# Side-chain swaps in a minibinder against a Bacteroides DUF4248 protein

The target was a DUF4248 domain-containing protein from Bacteroides.

Target sequence: MKYVEDYENIPGKEWPVRPYYKRELAEAYAPTISPASALNRLSKWMKLNLELDEALRHTGYKGSQKIFTSLQVELIFRYLGKP

Starting binder: QEYTERFLEFLEEQPPLLLRAIIRAFAEEMEHRESPEYRRALRVMRRLVFQGDRVGLVRFLRRMPAELARRMYRDLAEFARRFRAEEARRRARQ

Computed backbone of the complex, before any changes:
Amino acid sequence: MKYVEDYENIPGKEWPVRPYYKRELAEAYAPTISPASALNRLSKWMKLNLELDEALRHTGYKGSQKIFTSLQVELIFRYLGKP
Amino acid sequence: QEYTERFLEFLEEQPPLLLRAIIRAFAEEMEHRESPEYRRALRVMRRLVFQGDRVGLVRFLRRMPAELARRMYRDLAEFARRFRAEEARRRARQ
């Protein structure tokens, strides 16, 4: 099982709460699809989670934003999990 | 491999928090029921999912033997359906 041994020692990635470009975070959640598709998927997850959607509205979140604030990132990580 | 791509799509379509909950419960159920090869692969997949290593996860699943990927995907898909149904019933009671 050579392939399994290759992965047993891989360290985990860190995802600190900080501002992220939306594309940056979307690609982290879905690195195997196009950036446009990754953005759409993250947007769909954010909208379908009603508690997250409501919390983001209270931060003043706009779909046209290019950057999530630290507060918005904290909410995203809380309700969707870190990438 | 057809089942490998279905497996990857299943993992990718879930938000990480939900996926991690499903994988944790699935791994617990399978720990005492499957072959050593199956269990070891599942532990690696769980680690990659919890570490958030999406590229590593894709590479690992694409290298997984096709028969093992097919069995694990079938088992996981069935388990996930039960898991979500139970979560829905729990929410309705509370």

All structures and outcomes here were computed, and none was measured in an assay.

## Arg63→Gly

Following Arg63→Gly, the target was predicted to be bound better than by the starting design. In the binder's fourth helix, Arg63 had rested against target Tyr3 and formed a salt bridge with target Asp6. Glycine kept neither contact, and binder Arg40 also lost its salt bridges to target Glu5 and Glu8. These losses did not explain the gain, but the variant became the current lead.

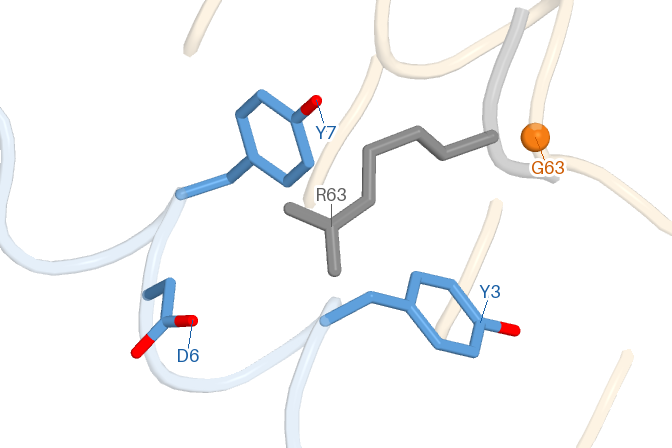
Arg63→Gly, with the old side chain in gray, the new in orange, and target Tyr3, Asp6 and Tyr7 in blue. In every panel, a dashed line is a polar contact in that particular model; only those that persist from model to model count as bonds in the text.

## Gln14→Arg/Arg47→Lys/Arg59→Lys

The verdict on these swaps was reduced predicted binding relative to the current lead. In helix 3, Arg47 had lain along target residues Tyr7 to Ile10, hydrogen bonding to the backbones of Glu8 and Ile10. Lysine kept only the Glu8 bond. Binder positions 14 and 59 merely grazed target Trp45 and Tyr7, respectively, before and after. No single swap could be blamed, and all were dropped.

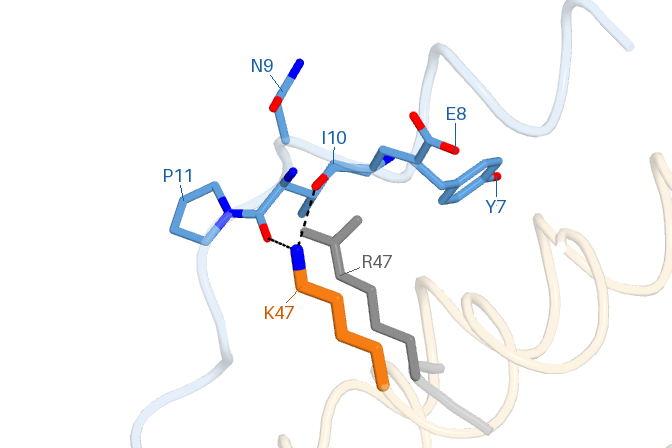
Arg47→Lys beside target Tyr7 through Pro11.

## Val44→Ala/Gln51→Arg/Gly52→Asn

Relative to the current lead, this variant's modelled affinity was lowered. Ala44 lost valine's packing against target Val4 and Tyr7, and Arg51 lost glutamine's contacts with target Ile10 and Gly12. In the adjoining loop, Asn52 gained a hydrogen bond to the backbone of target Pro83. The binder also shifted, and its Arg20 lost a bond to target Lys82, so the cost may have been spread across the interface.

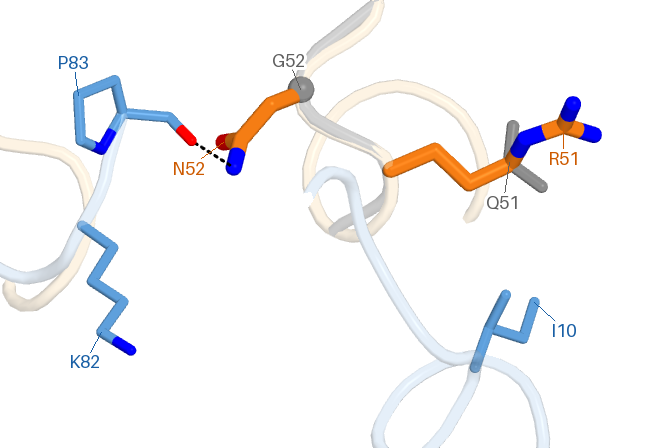
Gln51→Arg/Gly52→Asn near target Ile10, Lys82 and Pro83, with the old binder overlaid on the new pose.

## Gln14→Ile/Pro16→Phe/Phe60→Trp

Following these swaps, the binder was expected to bind far less tightly. Pro16, in helix 2, had nestled against target Tyr29, Trp45 and Lys82, while Phe60, in helix 4, had met target Tyr3 and Tyr7. Gln14 had made little contact. The variant could not be placed reliably on the target. Crowding by the larger rings was one possible cause, though no swap was tested alone.

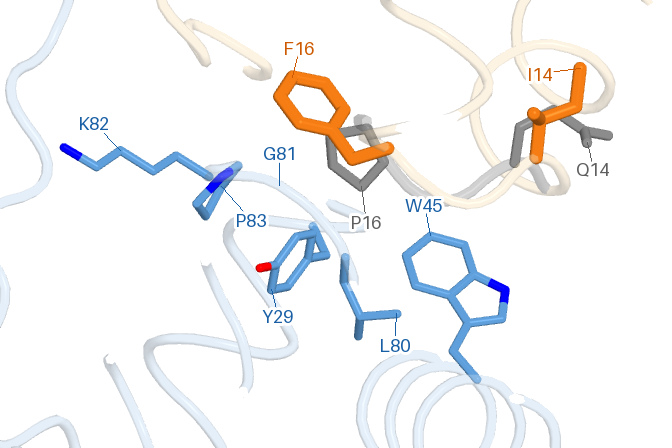
Pro16→Phe/Gln14→Ile with target Tyr29, Trp45 and Leu80 through Pro83.

## Arg20→His

With Arg20→His, the modelled binder held the target far more loosely. From helix 2, arginine had hydrogen bonded to the backbones of target Lys82 and Pro83, whereas histidine made no lasting contact. Being shorter and mostly uncharged, it probably could not replace arginine at the end of the target chain. New packing elsewhere did not compensate.

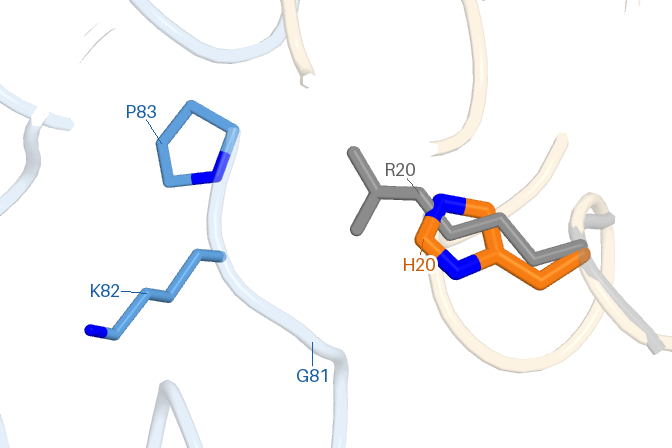
Arg20→His beside target Gly81, Lys82 and Pro83.

## Gln51→Met

As a variant of the current lead, Gln51→Met was predicted to be about equally effective. Methionine gave up glutamine's hydrogen bond to the backbone of target Ile10 and its packing against target Gly12. These helix 3 contacts therefore appeared dispensable. The current lead kept glutamine.

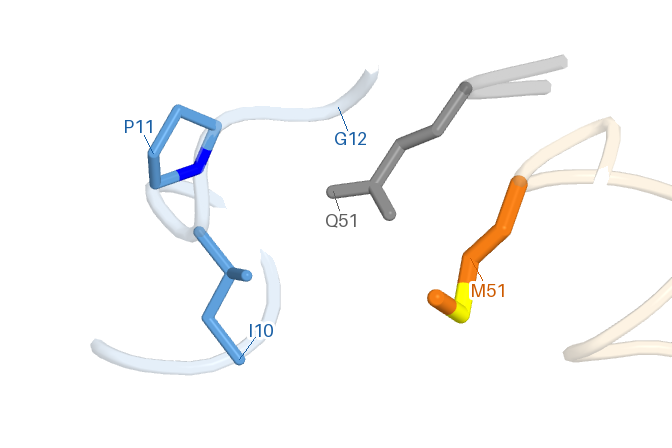
Gln51→Met near target Ile10, Pro11 and Gly12.

## Glu12→Asp

Following Glu12→Asp, the target was predicted to be bound about as well as by the current lead. The shorter acid in helix 1 lost the hydrogen bond to target Thr32, but its backbone still bonded to target Arg41. The side-chain bond seemed to add little, and the swap was not adopted.

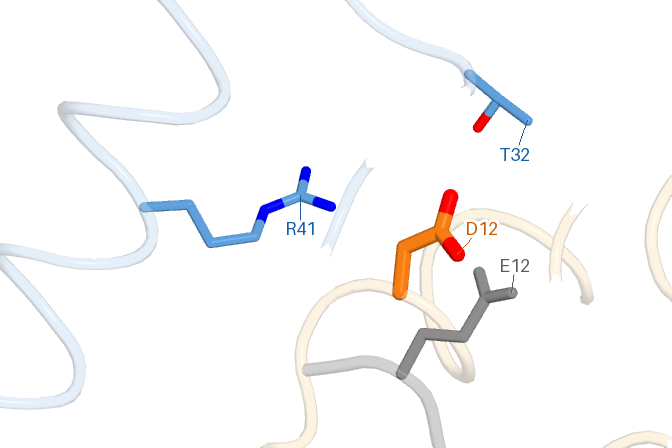
Glu12→Asp with target Thr32 and Arg41.

## Arg47→Tyr

The computed verdict on Arg47→Tyr was essentially unchanged binding. Tyrosine still leaned on target Tyr7 but lost arginine's other contacts, including the bonds to the backbones of target Glu8 and Ile10. That network appeared optional, which cast doubt on its partial loss as the reason the earlier Lys47 variant had suffered. Arginine stayed.

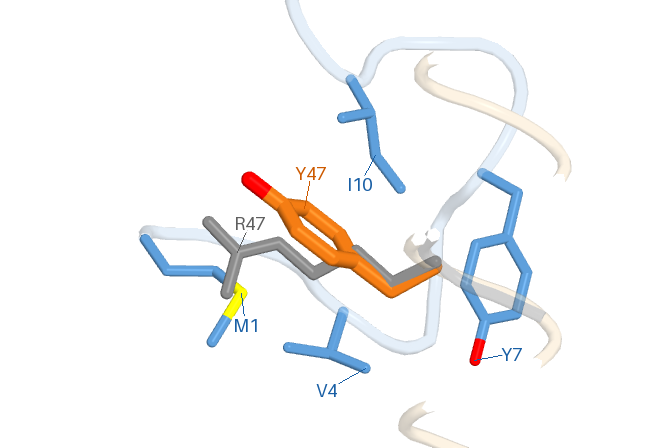
Arg47→Tyr near target Met1, Val4, Tyr7 and Ile10, with the old binder overlaid on the new pose.

## Arg20→Phe

Relative to the current lead, Arg20→Phe lowered the predicted affinity sharply. The ring could not donate hydrogen bonds to the backbones of target Lys82 and Pro83, and it found no stable contact instead. Binder Pro15 and Leu17 also lost packing against target Leu80 and Tyr79, respectively. Together with the histidine result, this suggested a need for a long, positively charged donor.

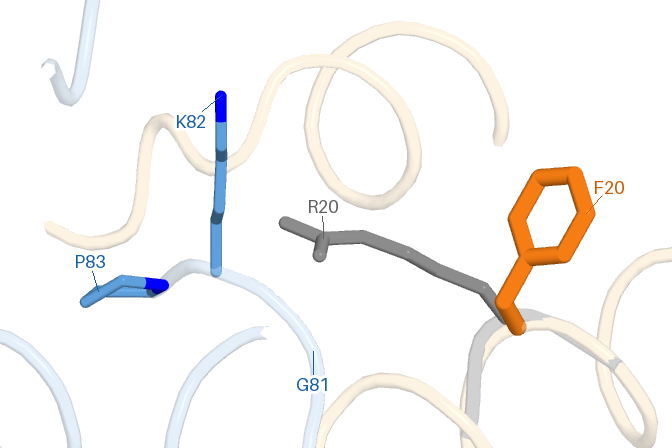
Arg20→Phe beside target Gly81, Lys82 and Pro83.

## Glu13→His/Pro16→Asn/Phe60→Ala

Following these swaps, the binder was expected to bind much less tightly. The backbone of Glu13 had bonded to target Trp45, while Pro16 and Phe60 had supplied nonpolar surfaces for the target's aromatic rings. No dependable pose emerged for the variant. Positions 16 and 60 had again changed together, so their contributions could not be separated.

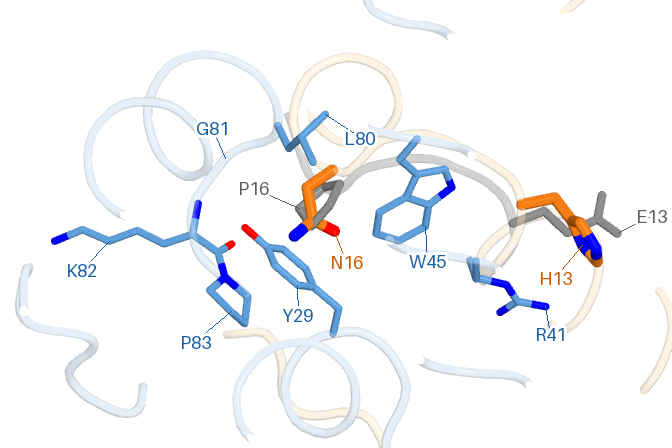
Pro16→Asn/Glu13→His near target Tyr29, Arg41, Trp45 and Leu80 through Pro83, with the variant overlaid on the earlier pose.

## Arg54→Met

With Arg54→Met, the modelled binder held the target more tightly. Both side chains reached from helix 4 to target Pro31, and binder Val55 now joined that contact, although binder Pro16 lost touch with target Lys82. An uncharged, flexible side chain plausibly suited the nonpolar proline ring better. This variant, which also carried Gly63, became the current lead.

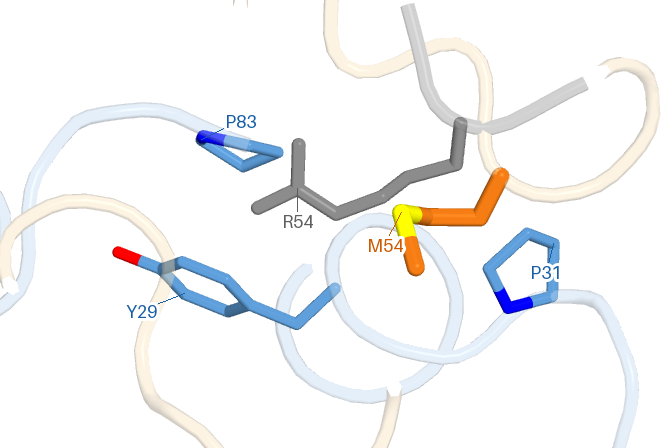
Arg54→Met with target Tyr29, Pro31 and Pro83.

## Gly63→Arg

As a variant of the new lead, Gly63→Arg was a comparably effective binder in the prediction. Restoring arginine recovered the packing against target Tyr3 and the salt bridge to target Asp6, without evident benefit. Glycine was retained, although its earlier advantage did not show in this background.

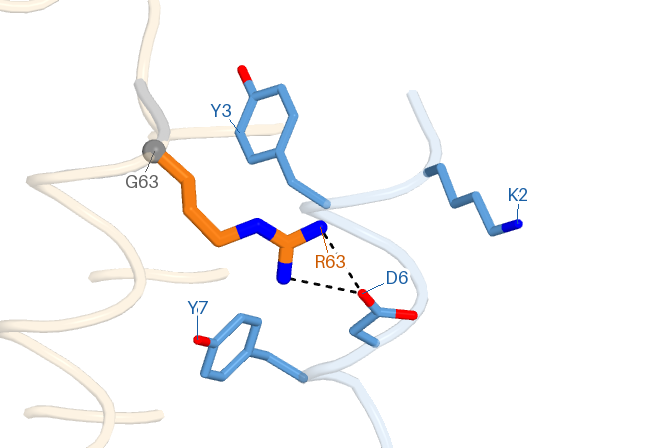
Gly63→Arg near target Lys2, Tyr3, Asp6 and Tyr7, with the old binder overlaid on the new pose.

## Arg46→Lys

Following Arg46→Lys, the target was predicted to be bound about as well as by the current lead. Neither residue at this helix 3 position touched the target consistently, and the positive charge was conserved, which probably explained the tolerance. The swap was not kept.

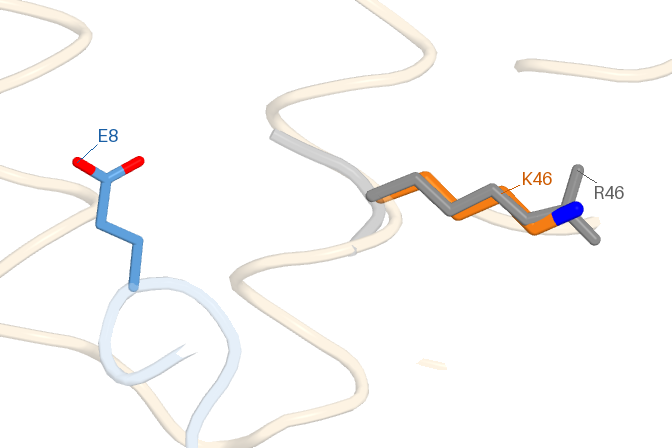
Arg46→Lys with target Glu8.

## Pro15→Leu

The verdict on Pro15→Leu was greatly reduced predicted binding. In the loop before helix 2, proline had contacted target Trp45 and Leu80. Leucine kept only Trp45, the binder moved, and its Glu13 lost the backbone bond to that tryptophan. Proline's rigid ring probably set the loop's shape in a way that hydrophobic bulk could not.

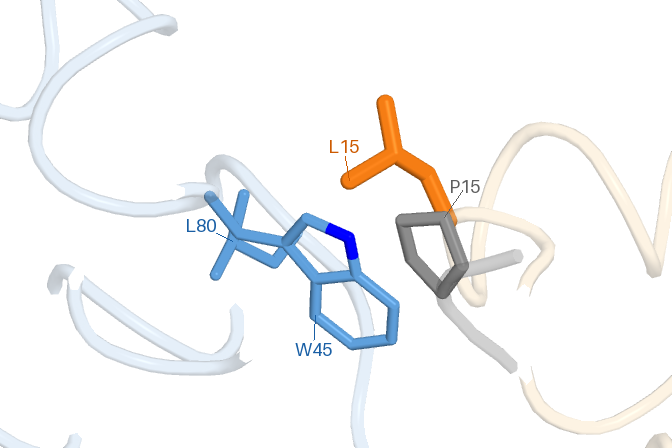
Pro15→Leu beside target Trp45 and Leu80.

## Glu2→Ser/Leu8→Ile/Leu61→Val

Relative to the current lead, this variant's computed affinity was raised. The swaps lay at the binder's amino end, in helix 1 and in helix 4, respectively, and none made a persistent target contact before or after. The contacts thus offered no explanation, and no swap could be credited alone. All three passed into the current lead.

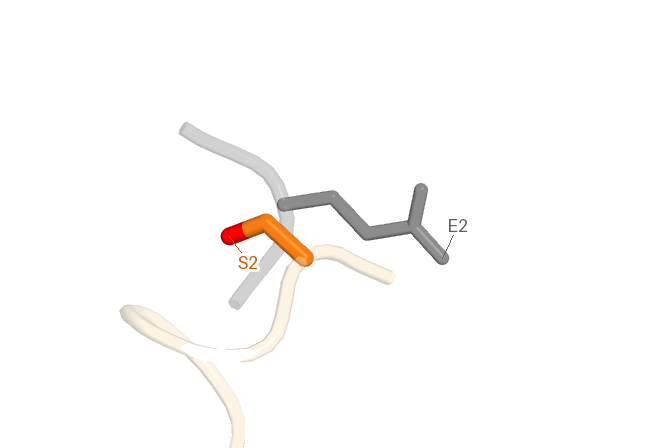
Glu2→Ser, with no target residue near enough to be drawn.

## Leu17→Trp

Following Leu17→Trp, the binder was expected to bind far less tightly. In helix 2, leucine had fitted against target Tyr79 and Leu80 and shared a backbone-to-backbone hydrogen bond with the latter. With tryptophan, no reliable placement was found. The indole was probably too bulky for a site where the two main chains came so close.

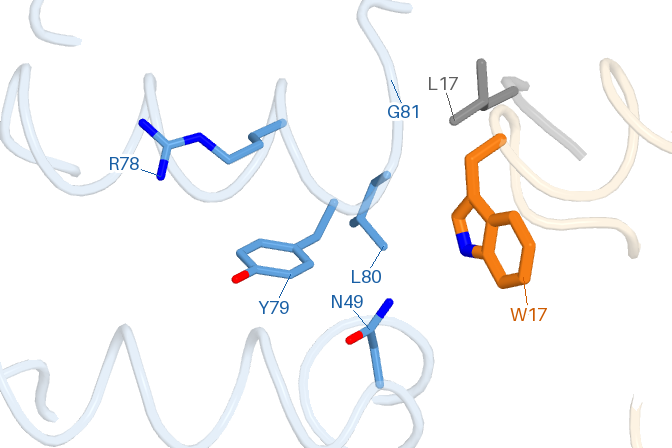
Leu17→Trp with target Asn49 and Arg78 through Gly81.

## Val58→Tyr

With Val58→Tyr, the modelled binder held the target more loosely. Both residues sat against target Thr32 from helix 4, so no lost contact accounted for the decline. The compact valine may simply have fitted better, and it was retained.

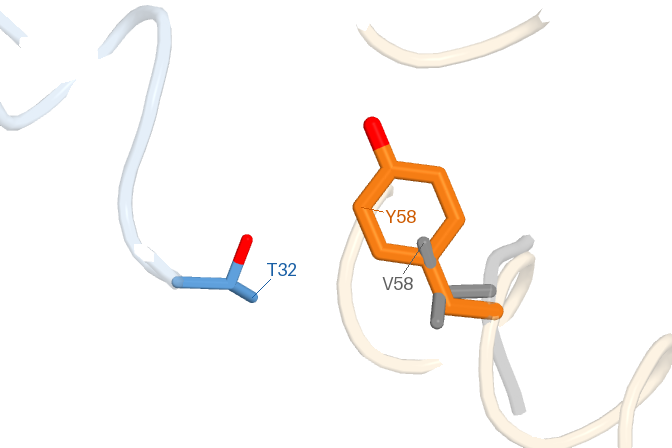
Val58→Tyr beside target Thr32.

## Glu12→Ala

As a variant of the current lead, Glu12→Ala was predicted to bind about equally well. Like aspartate, alanine lost the hydrogen bond to target Thr32 and kept the backbone bond to target Arg41. Even the negative charge appeared unnecessary here. The current lead was unchanged.

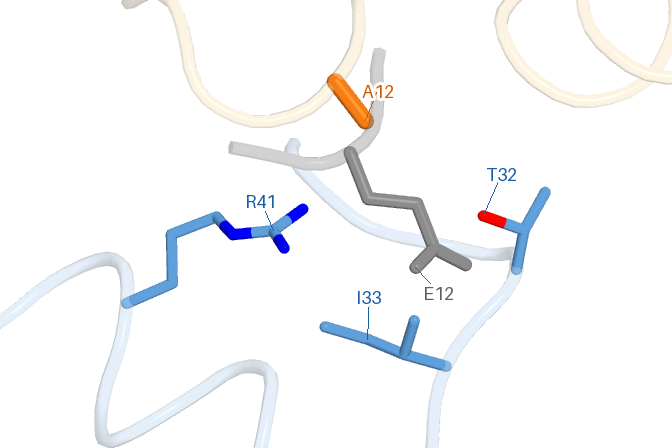
Glu12→Ala with target Thr32, Ile33 and Arg41.

## The final design and what the target favored

The best design carried Glu2→Ser/Leu8→Ile/Arg54→Met/Leu61→Val/Arg63→Gly. It was predicted to bind far better than the starting design, through a confidently modelled interface.

Final binder: QSYTERFIEFLEEQPPLLLRAIIRAFAEEMEHRESPEYRRALRVMRRLVFQGDMVGLVRFVRGMPAELARRMYRDLAEFARRFRAEEARRRARQ

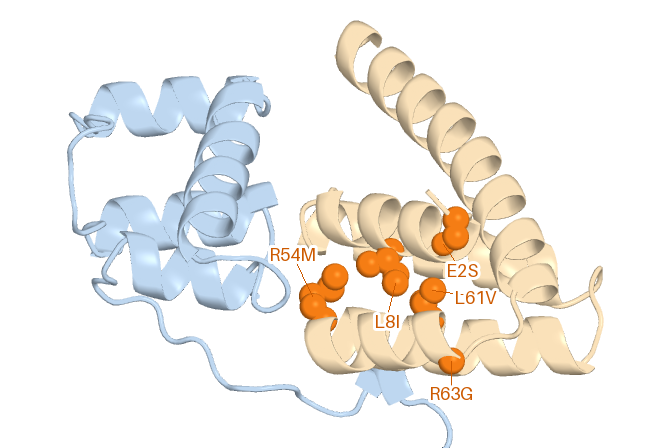
The final complex, with the target in pale blue, the binder in pale orange, and side chains that differ from the start as orange spheres.

The predictions favored an interface centered on binder positions 15 to 20, facing target Tyr29, Trp45 and Tyr79 through Pro83. They preferred a rigid proline at 15, a moderately sized aliphatic leucine at 17, and an arginine at 20 to hydrogen bond with the target's terminal backbone. Pro16 belonged to the same patch, although it was never changed alone. At target Pro31 and Thr32, they favored nonpolar packing by binder Met54, Val55 and Val58.

Polar side-chain contacts from binder positions 12, 47, 51 and 63 could each be given up without predicted cost. The single swaps to avoid were leucine at 15, tryptophan at 17, histidine or phenylalanine at 20 and, less severely, tyrosine at 58.